# Nanobody recognition of a DUF5753 domain protein

The target was a DUF5753 domain-containing protein from Micromonosporaceae.

Target sequence: MDRHADAARLRLDPHPSRTTVLDGAWWPHSTDAATELPALVKALSDLRGEITHVLLNPAEWDLPHPPRAAAGRSVARLGWYTSQPAGLVTVMSDFGRDRFDLLVVPPGASQGSADAALTAAADGGDERRAPELLAGIERAG

Starting nanobody: QVQLVESGGGLVQAGGSLRLSCAASGSISSFFAVGWYRQAPGKQRELVAAIINGFPPYYADSVKGRFTLSRDNAKNTVYLQMNSLKPEDTAVYYCNVSNRGDYWGQGTQVTVSS

Predicted complex (target, then binder):
């Protein structure tokens, strides 16, 4: 399903390194994977090359959990792992040669909390992992 | 730094088999993604097979059913078993290993005679 008005709300670290904990953050509009993941795949493909694989925690997304996300001619395979850390999505291009770990900001987060999380996750100096940042978002309300 | 040592290439008759190995050393603690690429003279390097954690192995259409990618996590070693080899499989085969950034081996020559 294609959503005309909804570009992915995405912030990436402009200076990624091998030591960066998070490479950015993504603030989806809903927990509907079939709607939200094609938007993410499109946005990242435009920026970082063809997205081939995405790993997600199934507990954070409504059923059904699709096996693929298509955006135009790009098709990414989706892997649903209960062991994926809370609040983390792992995105891979070129069959794993490039990898981004992104914080998933809950759709219902306030603008202020989401902006803070997007900024923190895109800061290459921030050492916090996704579950820690997610817990901070949920506390701030 | 990660160092990769490829081995197992050589000359083989069409229909034969070879097993390529890629041993990783250095500071990488585990493979997240591994792949084998090949480059024939005058051609661009192409992906042959890949393992990405959380997904089934990928194979290029030209090698499906003939090649098998596997790994031994205890030895940080990746294998490419190549069966039913054809002259068009002739190339330099390169190992690629990734865990936030990638590393390449030096390549090992595979030559399949008719």
């Amino acid at each position: 399903m294609d959503r005309h008005a909804d570009a992915a709300r995405l912030r990436l670290d402009p200076h990624p390194s091998r030591t960066t904990v998070l490479d950015g953050a993504w603030w989806p509009h809903s927990t509907d994977a079939a709607t939200e993941l094609p938007a993410l795949v499109k946005a990242l493909s435009d920026l970082r090359g063809e997205i081939t694989h995405v790993l997600l925690n199934p507990a954070e997304w409504d059923l059904p959990h699709p096996p693929r996300a298509a955006a135009g001619r790009s098709v990414a395979r989706l892997g649903w792992y209960t062991s994926q850390p809370a609040g983390l999505v792992t995105v891979m291009s070129d069959f794993g040669r490039d990898r981004f770990d992104l914080l998933v900001v809950p759709p219902g987060a306030s603008q202020g909390s989401a902006d803070a999380a997007l900024t923190a996750a895109a800061d290459g100096g921030d050492e916090r992992r996704a579950p820690e940042l997610l817990a901070g978002i949920e506390r701030a309300g | 730094q990660v160092q990769l040592v490829e081995s197992g290439g050589g000359l083989v008759q069409a229909g034969g088999s070879l097993r390529l190995s890629c041993a990783a050393s250095g500071s990488i603690s585990s493979f997240f993604a591994v792949g084998w690429y090949r480059q024939a003279p005058g051609k661009q390097r192409e992906l042959v097979a890949a393992i990405i954690n959380g997904f089934p192995p990928y194979y290029a259409d030209s090698v499906k059913g003939r090649f098998t990618l596997s790994r031994d996590n205890a030895k940080n070693t990746v294998y490419l078993q190549m069966n039913s080899l054809k002259p068009e499989d002739t190339a330099v085969y390169y190992c690629n290993v990734s865990n936030r950034g990638d590393y390449w081996g030096q390549g090992t020559q595979v030559t399949v005679s008719s």

Residues are numbered sequentially along each chain, without an antibody numbering scheme. All structures and binding effects described here were computed, and none was measured at the bench.

The nanobody lay across several target strands and neighbouring loops. Its CDR1 and CDR2 covered a largely nonpolar surface that included target Leu55, Met92 and Phe95. CDR3 met a charged region containing target Arg18, Asp23, Arg97, Arg99 and Asp101, and framework residues also touched target Phe95 and Arg97. Each design was compared with its parent, the best sequence up to that point.

## 1. Positions 58 and 102

Replacing Tyr58 with Asn and Asp102 with Lys was predicted to be damaging. In the parent, Tyr58 of CDR2 rested against target Phe95, and Asp102 of CDR3 formed a salt bridge with target Arg97. The design could not be placed reliably, though a lysine facing arginine would plausibly be repelled.

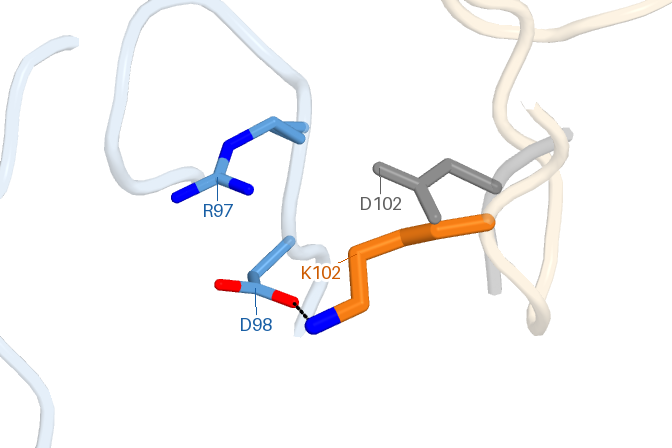
Asp102 to Lys near target Arg97 and Asp98, with the old side chain gray, the new one orange and target residues blue. Throughout, dashed lines are the polar contacts of just the one model drawn; the description keeps to bonds found in a majority of the models.

## 2. Positions 52 and 53

Ile52 to Glu with Asn53 to Lys, both in CDR2, ranked far lower. Ile52 had nestled among target His53, Met92 and Phe95, while Asn53 only grazed target Leu55. The new binding mode was uncertain, but burying a charge at 52 may have been costly.

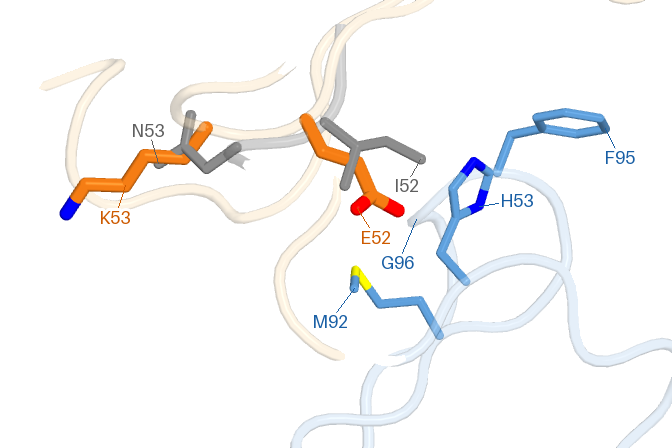
Ile52 to Glu and Asn53 to Lys, laid onto the parent's pose near target His53, Met92 and Phe95.

## 3. Positions 55 and 96

Phe55 to Tyr with Asn96 to Arg was expected to reduce affinity sharply. Phe55 of CDR2 had lain against target His53, Leu55 and the Arg77 to Gly79 strand, and Asn96 of CDR3 against target Arg97. No dependable complex emerged. Either a crowded hydroxyl or one arginine meeting another could have been responsible.

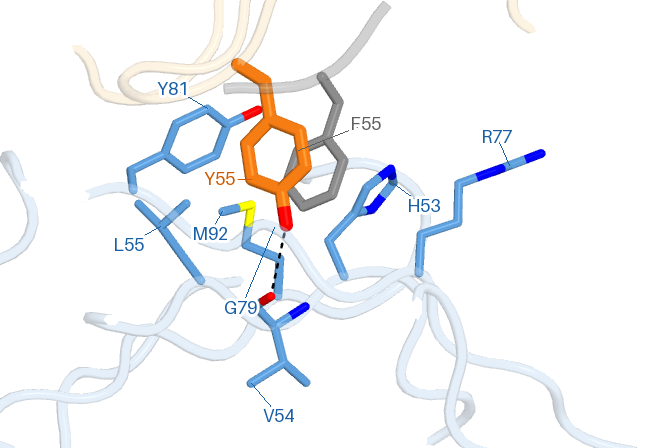
Phe55 to Tyr among target His53, Leu55, Arg77 and Gly79.

## 4. Position 102

With Asp102 to Trp alone, the nanobody was predicted to bind more weakly. Its placement was doubtful, but tryptophan cannot form a salt bridge, suggesting that target Arg97 preferred an acid to a large ring.

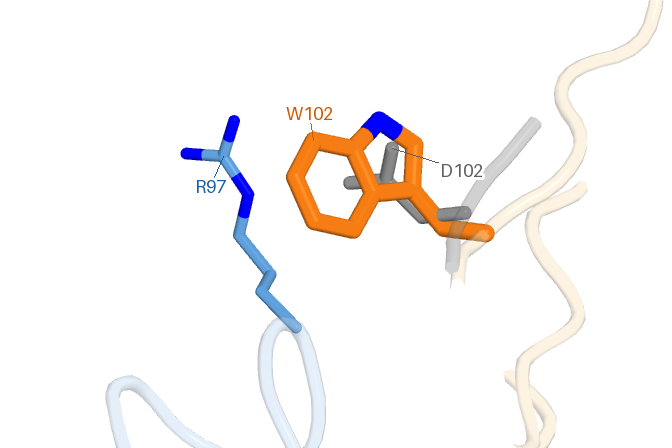
Asp102 to Trp beside target Arg97.

## 5. Position 33

Ala33 to Gln in CDR1 was predicted to be tolerated, with little change in rank. Both side chains touched target Gly96, while the nanobody's Asn96 lost contact with target Arg97. The longer side chain found no new partner, and the parent was kept.

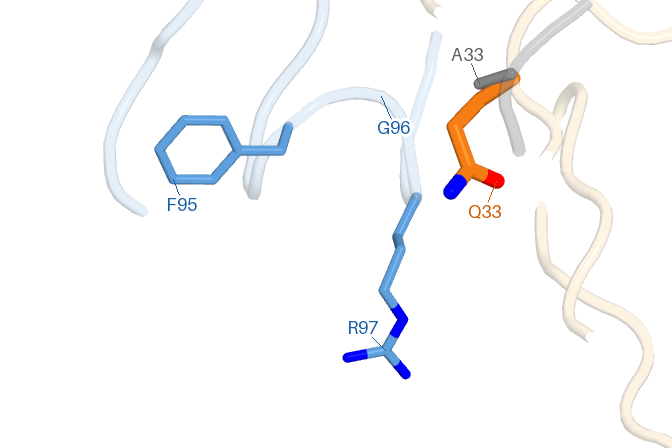
Ala33 to Gln near target Phe95, Gly96 and Arg97.

## 6. Positions 98 and 100

The CDR3 pair Ser98 to Ala and Arg100 to Gly was predicted to be severely damaging. Ser98 had hydrogen-bonded to the backbone of target Gly96. Arg100 had formed salt bridges with target Asp23 and Asp101 and hydrogen bonds with target Arg18 and Val21. Removing these polar side chains probably explained why the design had no well-defined position.

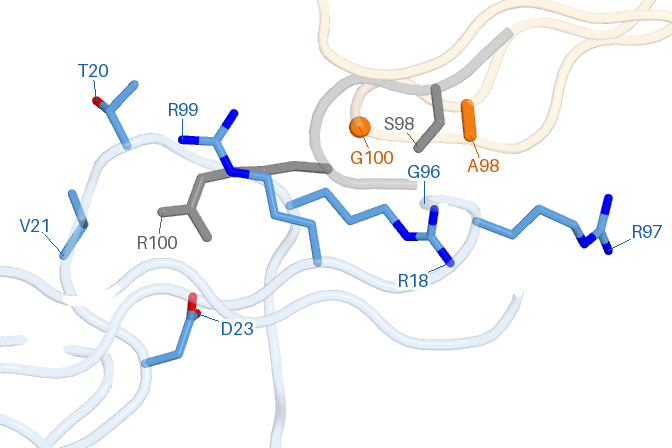
Ser98 to Ala and Arg100 to Gly near target Arg18, Val21, Asp23 and Gly96.

## 7. Position 102

Asp102 to Glu was predicted to be advantageous. The salt bridge with target Arg97 persisted, although the nanobody's Asn96 no longer touched that arginine. An extra methylene may have let the carboxylate approach more comfortably. This design became the parent.

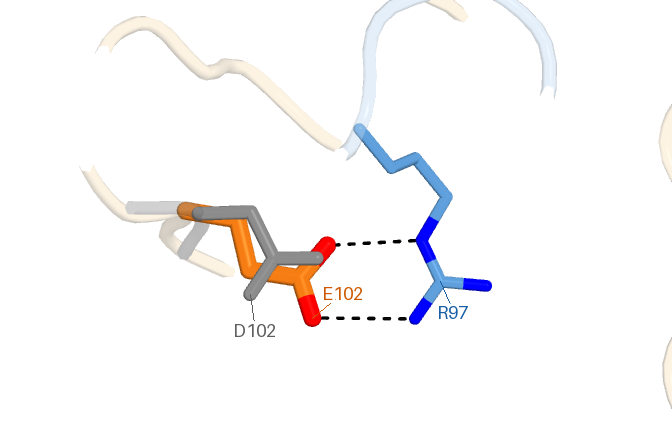
Asp102 to Glu beside target Arg97.

## 8. Position 32

Phe32 to Ile in CDR1 ranked far lower. Isoleucine still met target Met92 and Arg99 but no longer reached target Leu55. That lost nonpolar contact may have outweighed a new hydrogen bond from the Glu102 backbone to target Arg18.

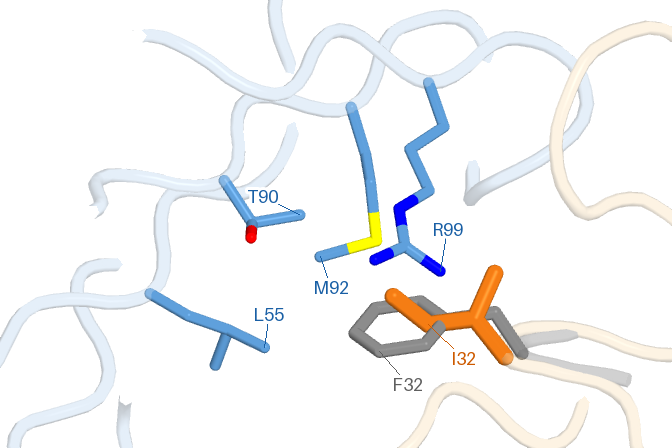
Phe32 to Ile near target Leu55, Thr90, Met92 and Arg99.

## 9. Positions 102 and 103

Glu102 to Met with Tyr103 to Val was expected to reduce affinity. Methionine lay against target Arg97 without pairing with its charge, and framework Tyr37 and Trp104 lost hold of the same arginine. Valine gave up the tyrosine's hydrogen bond and packing with target Arg18, so either replacement could have contributed.

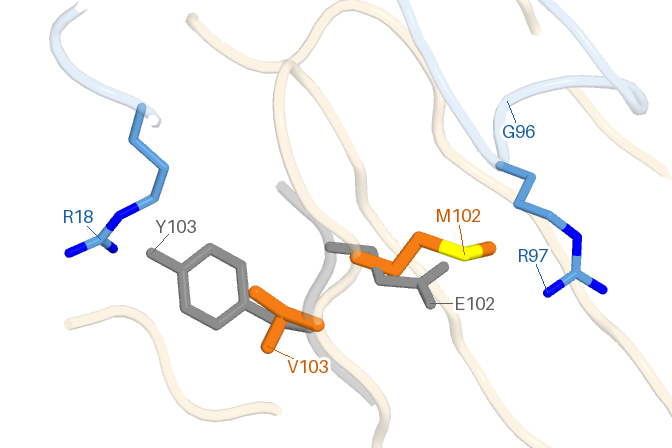
Glu102 to Met and Tyr103 to Val near target Arg18 and Arg97.

## 10. Positions 55 and 58

Combining Phe55 to Val with Tyr58 to His gave a design predicted to bind much more weakly. Its orientation was unresolved. Valine was probably too small to cover the target strands as Phe55 had, though the altered ring facing target Phe95 may also have mattered.

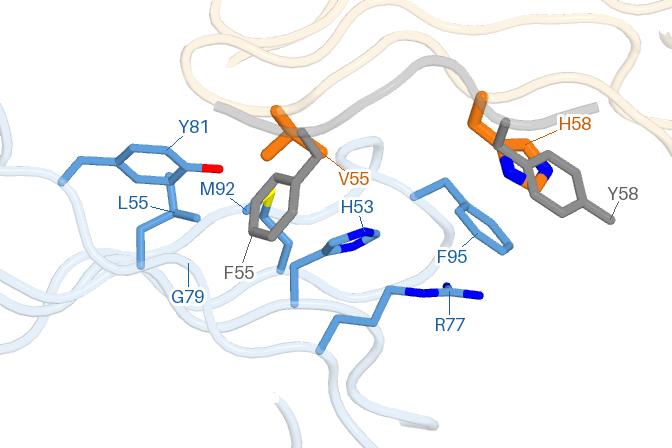
Phe55 to Val and Tyr58 to His near target His53, Leu55, Arg77 and Phe95.

## 11. Positions 53 and 100

Asn53 to Met with Arg100 to His ranked lower. Methionine, like asparagine, merely brushed target Leu55. Histidine retained contact with target Arg18 but lost the salt bridges to target Asp23 and Asp101 and the hydrogen bonds to the backbone of target Thr20 and Val21. This shorter, mostly neutral side chain was the likelier cause.

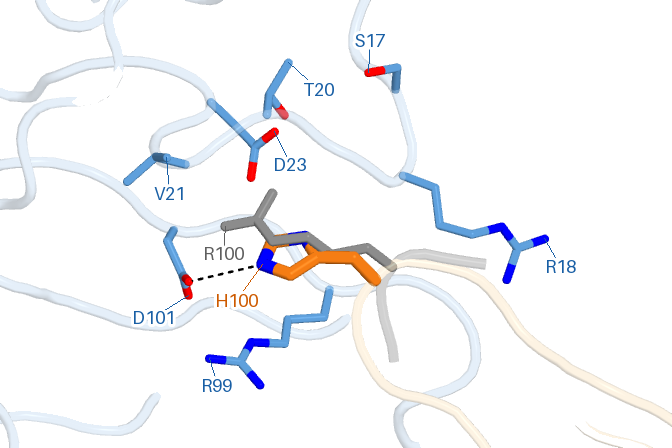
Arg100 to His near target Arg18, Thr20, Val21, Asp23 and Asp101.

## 12. Positions 32 and 58

Phe32 to Ile with Tyr58 to Asp was expected to enhance affinity. Ile32 again missed target Leu55. Asp58, however, stayed against target Phe95 while adding a hydrogen bond to target His53 and a salt bridge to target Arg77. Because Ile32 alone had ranked far lower in the same parent, the gain pointed to the aspartate. Both replacements were carried forward.

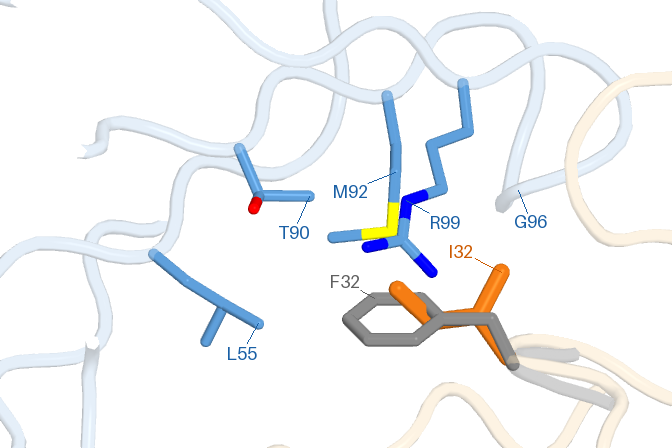
Phe32 to Ile near target Leu55, Met92 and Arg99.

## 13. Positions 52 and 54

With Ile52 to Val and Gly54 to Lys in CDR2, the nanobody was predicted to bind more tightly. Valine kept the contacts with target His53, Met92 and Phe95. Lysine lay against target Tyr81, replacing the glycine's backbone hydrogen bond. The nanobody's Asn53 settled onto target Leu55, while Tyr103 left target Arg18. The loop may have fitted more closely, but neither replacement could be credited separately. The pair entered the parent.

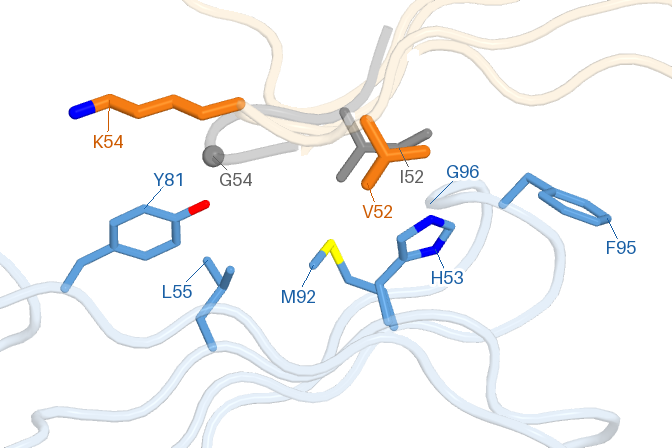
Ile52 to Val and Gly54 to Lys near target His53, Tyr81, Met92 and Phe95.

## 14. Positions 55 and 100

Phe55 to Gln with Arg100 to Gln was predicted to be highly damaging. The nanobody adopted a different pose, with Gln55 meeting target Val21, Leu88 and Asp101, and Gln100 touching target His53. Losing the aromatic contacts and the arginine's salt bridges together apparently left too little to hold the original orientation.

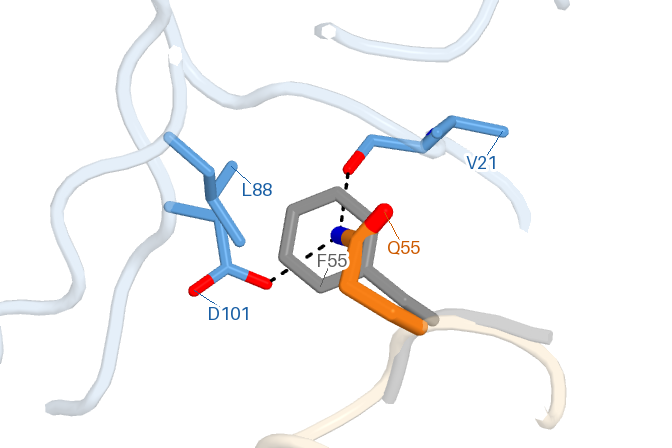
Phe55 to Gln near target Val21, Leu88 and Asp101, with the parent laid onto the new pose.

## 15. Positions 52 and 101

Val52 to Thr with Gly101 to Pro ranked about level with the parent, which was retained. Threonine preserved valine's contacts and hydrogen-bonded to the backbone of target Phe95, while proline in CDR3 pressed more closely against target Arg18. Ser98 and Arg100 gained hydrogen bonds to the target backbone, but Arg100 lost its salt bridge with target Asp101. Gains and losses may have cancelled.

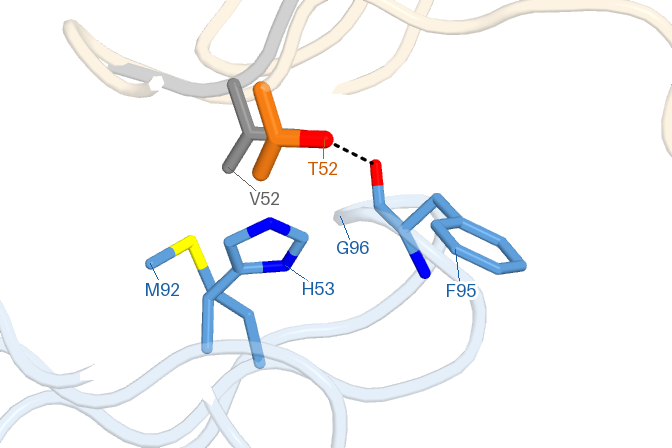
Val52 to Thr near target His53, Met92 and Phe95.

## 16. Position 98

Ser98 to Gln was expected to reduce affinity greatly. Glutamine kept the hydrogen bond to the backbone of target Gly96 and added another at target Arg97, but the nanobody's Asn99 lost its hydrogen bond to target Arg99. The extra bulk may have disturbed CDR3, although the contacts did not account for so large a drop.

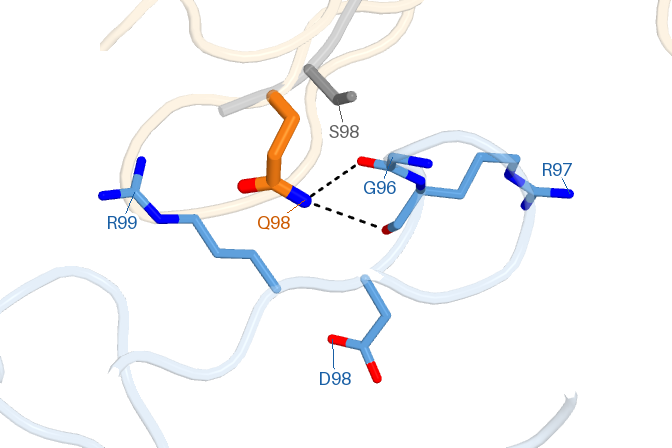
Ser98 to Gln beside target Gly96, Arg97 and Arg99.

## 17. Positions 101 and 103

Gly101 to Ala with Tyr103 to Ser was predicted to be tolerated, without a clear gain. Alanine made fuller contact with target Arg18, and neither residue at 103 engaged the target consistently. Glu102 lost its packing against target Arg97 but kept the salt bridge. The parent was unchanged.

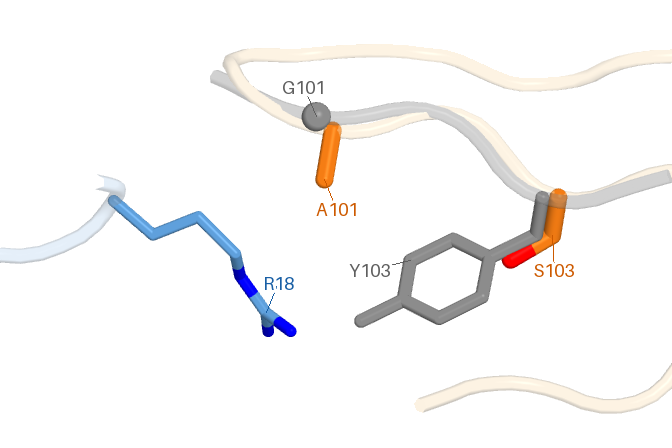
Gly101 to Ala and Tyr103 to Ser near target Arg18.

## 18. Positions 32 and 96

Ile32 to Leu with Asn96 to Ile ranked lower, and neither was kept. Leu32 still touched target Met92 and Arg99, and Ile96 still touched target Arg97. Only Glu102's packing against that arginine disappeared, as it had in design 17 without penalty, so the contacts left the decline unexplained.

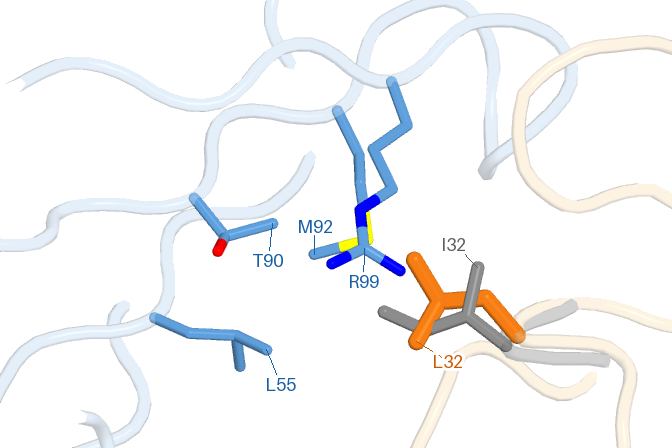
Ile32 to Leu near target Leu55, Met92 and Arg99.

## What the predictions favored

Design 13 was the best overall, carrying Ile32, Val52, Lys54, Asp58 and Glu102. It ranked far higher than the starting nanobody, and its interface was modelled with confidence.

Final nanobody: QVQLVESGGGLVQAGGSLRLSCAASGSISSFIAVGWYRQAPGKQRELVAAIVNKFPPDYADSVKGRFTLSRDNAKNTVYLQMNSLKPEDTAVYYCNVSNRGEYWGQGTQVTVSS

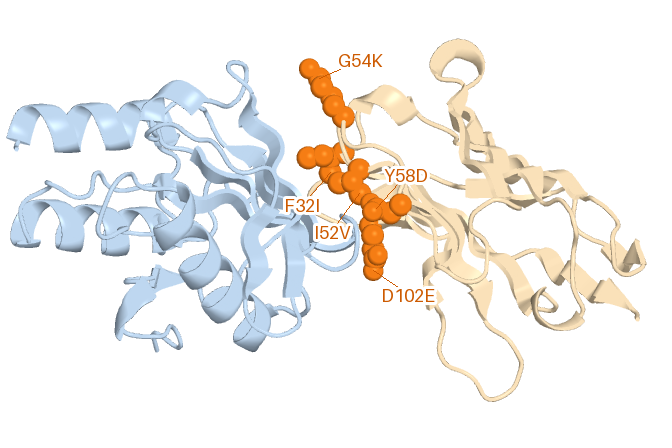
The final complex, with the target pale blue, the nanobody pale orange and side chains that differ from the start as orange spheres.

The predictions favored a nonpolar core bordered by matched charges. In CDR2, this meant Phe55 over the target strands, a compact, uncharged side chain at 52 against target Met92 and Phe95, and Asp58 facing target His53 and Arg77. Lys54 against target Tyr81 helped or was accommodated alongside Val52. Ile32 was carried along without evidence that it improved on phenylalanine.

In CDR3, the preferred residues were a small serine at 98 against the backbone of target Gly96, Arg100 reaching target Asp23 and Asp101, and an acid at 102, ideally glutamate, for target Arg97. Positions 33 and 101 had some latitude, as did 103 once it had left target Arg18.

The predictions argued against enlarging Ser98 or removing the acid at 102. Every design that replaced Phe55 or Arg100, or put a charge at 52, also ranked lower, although each of those carried a second replacement.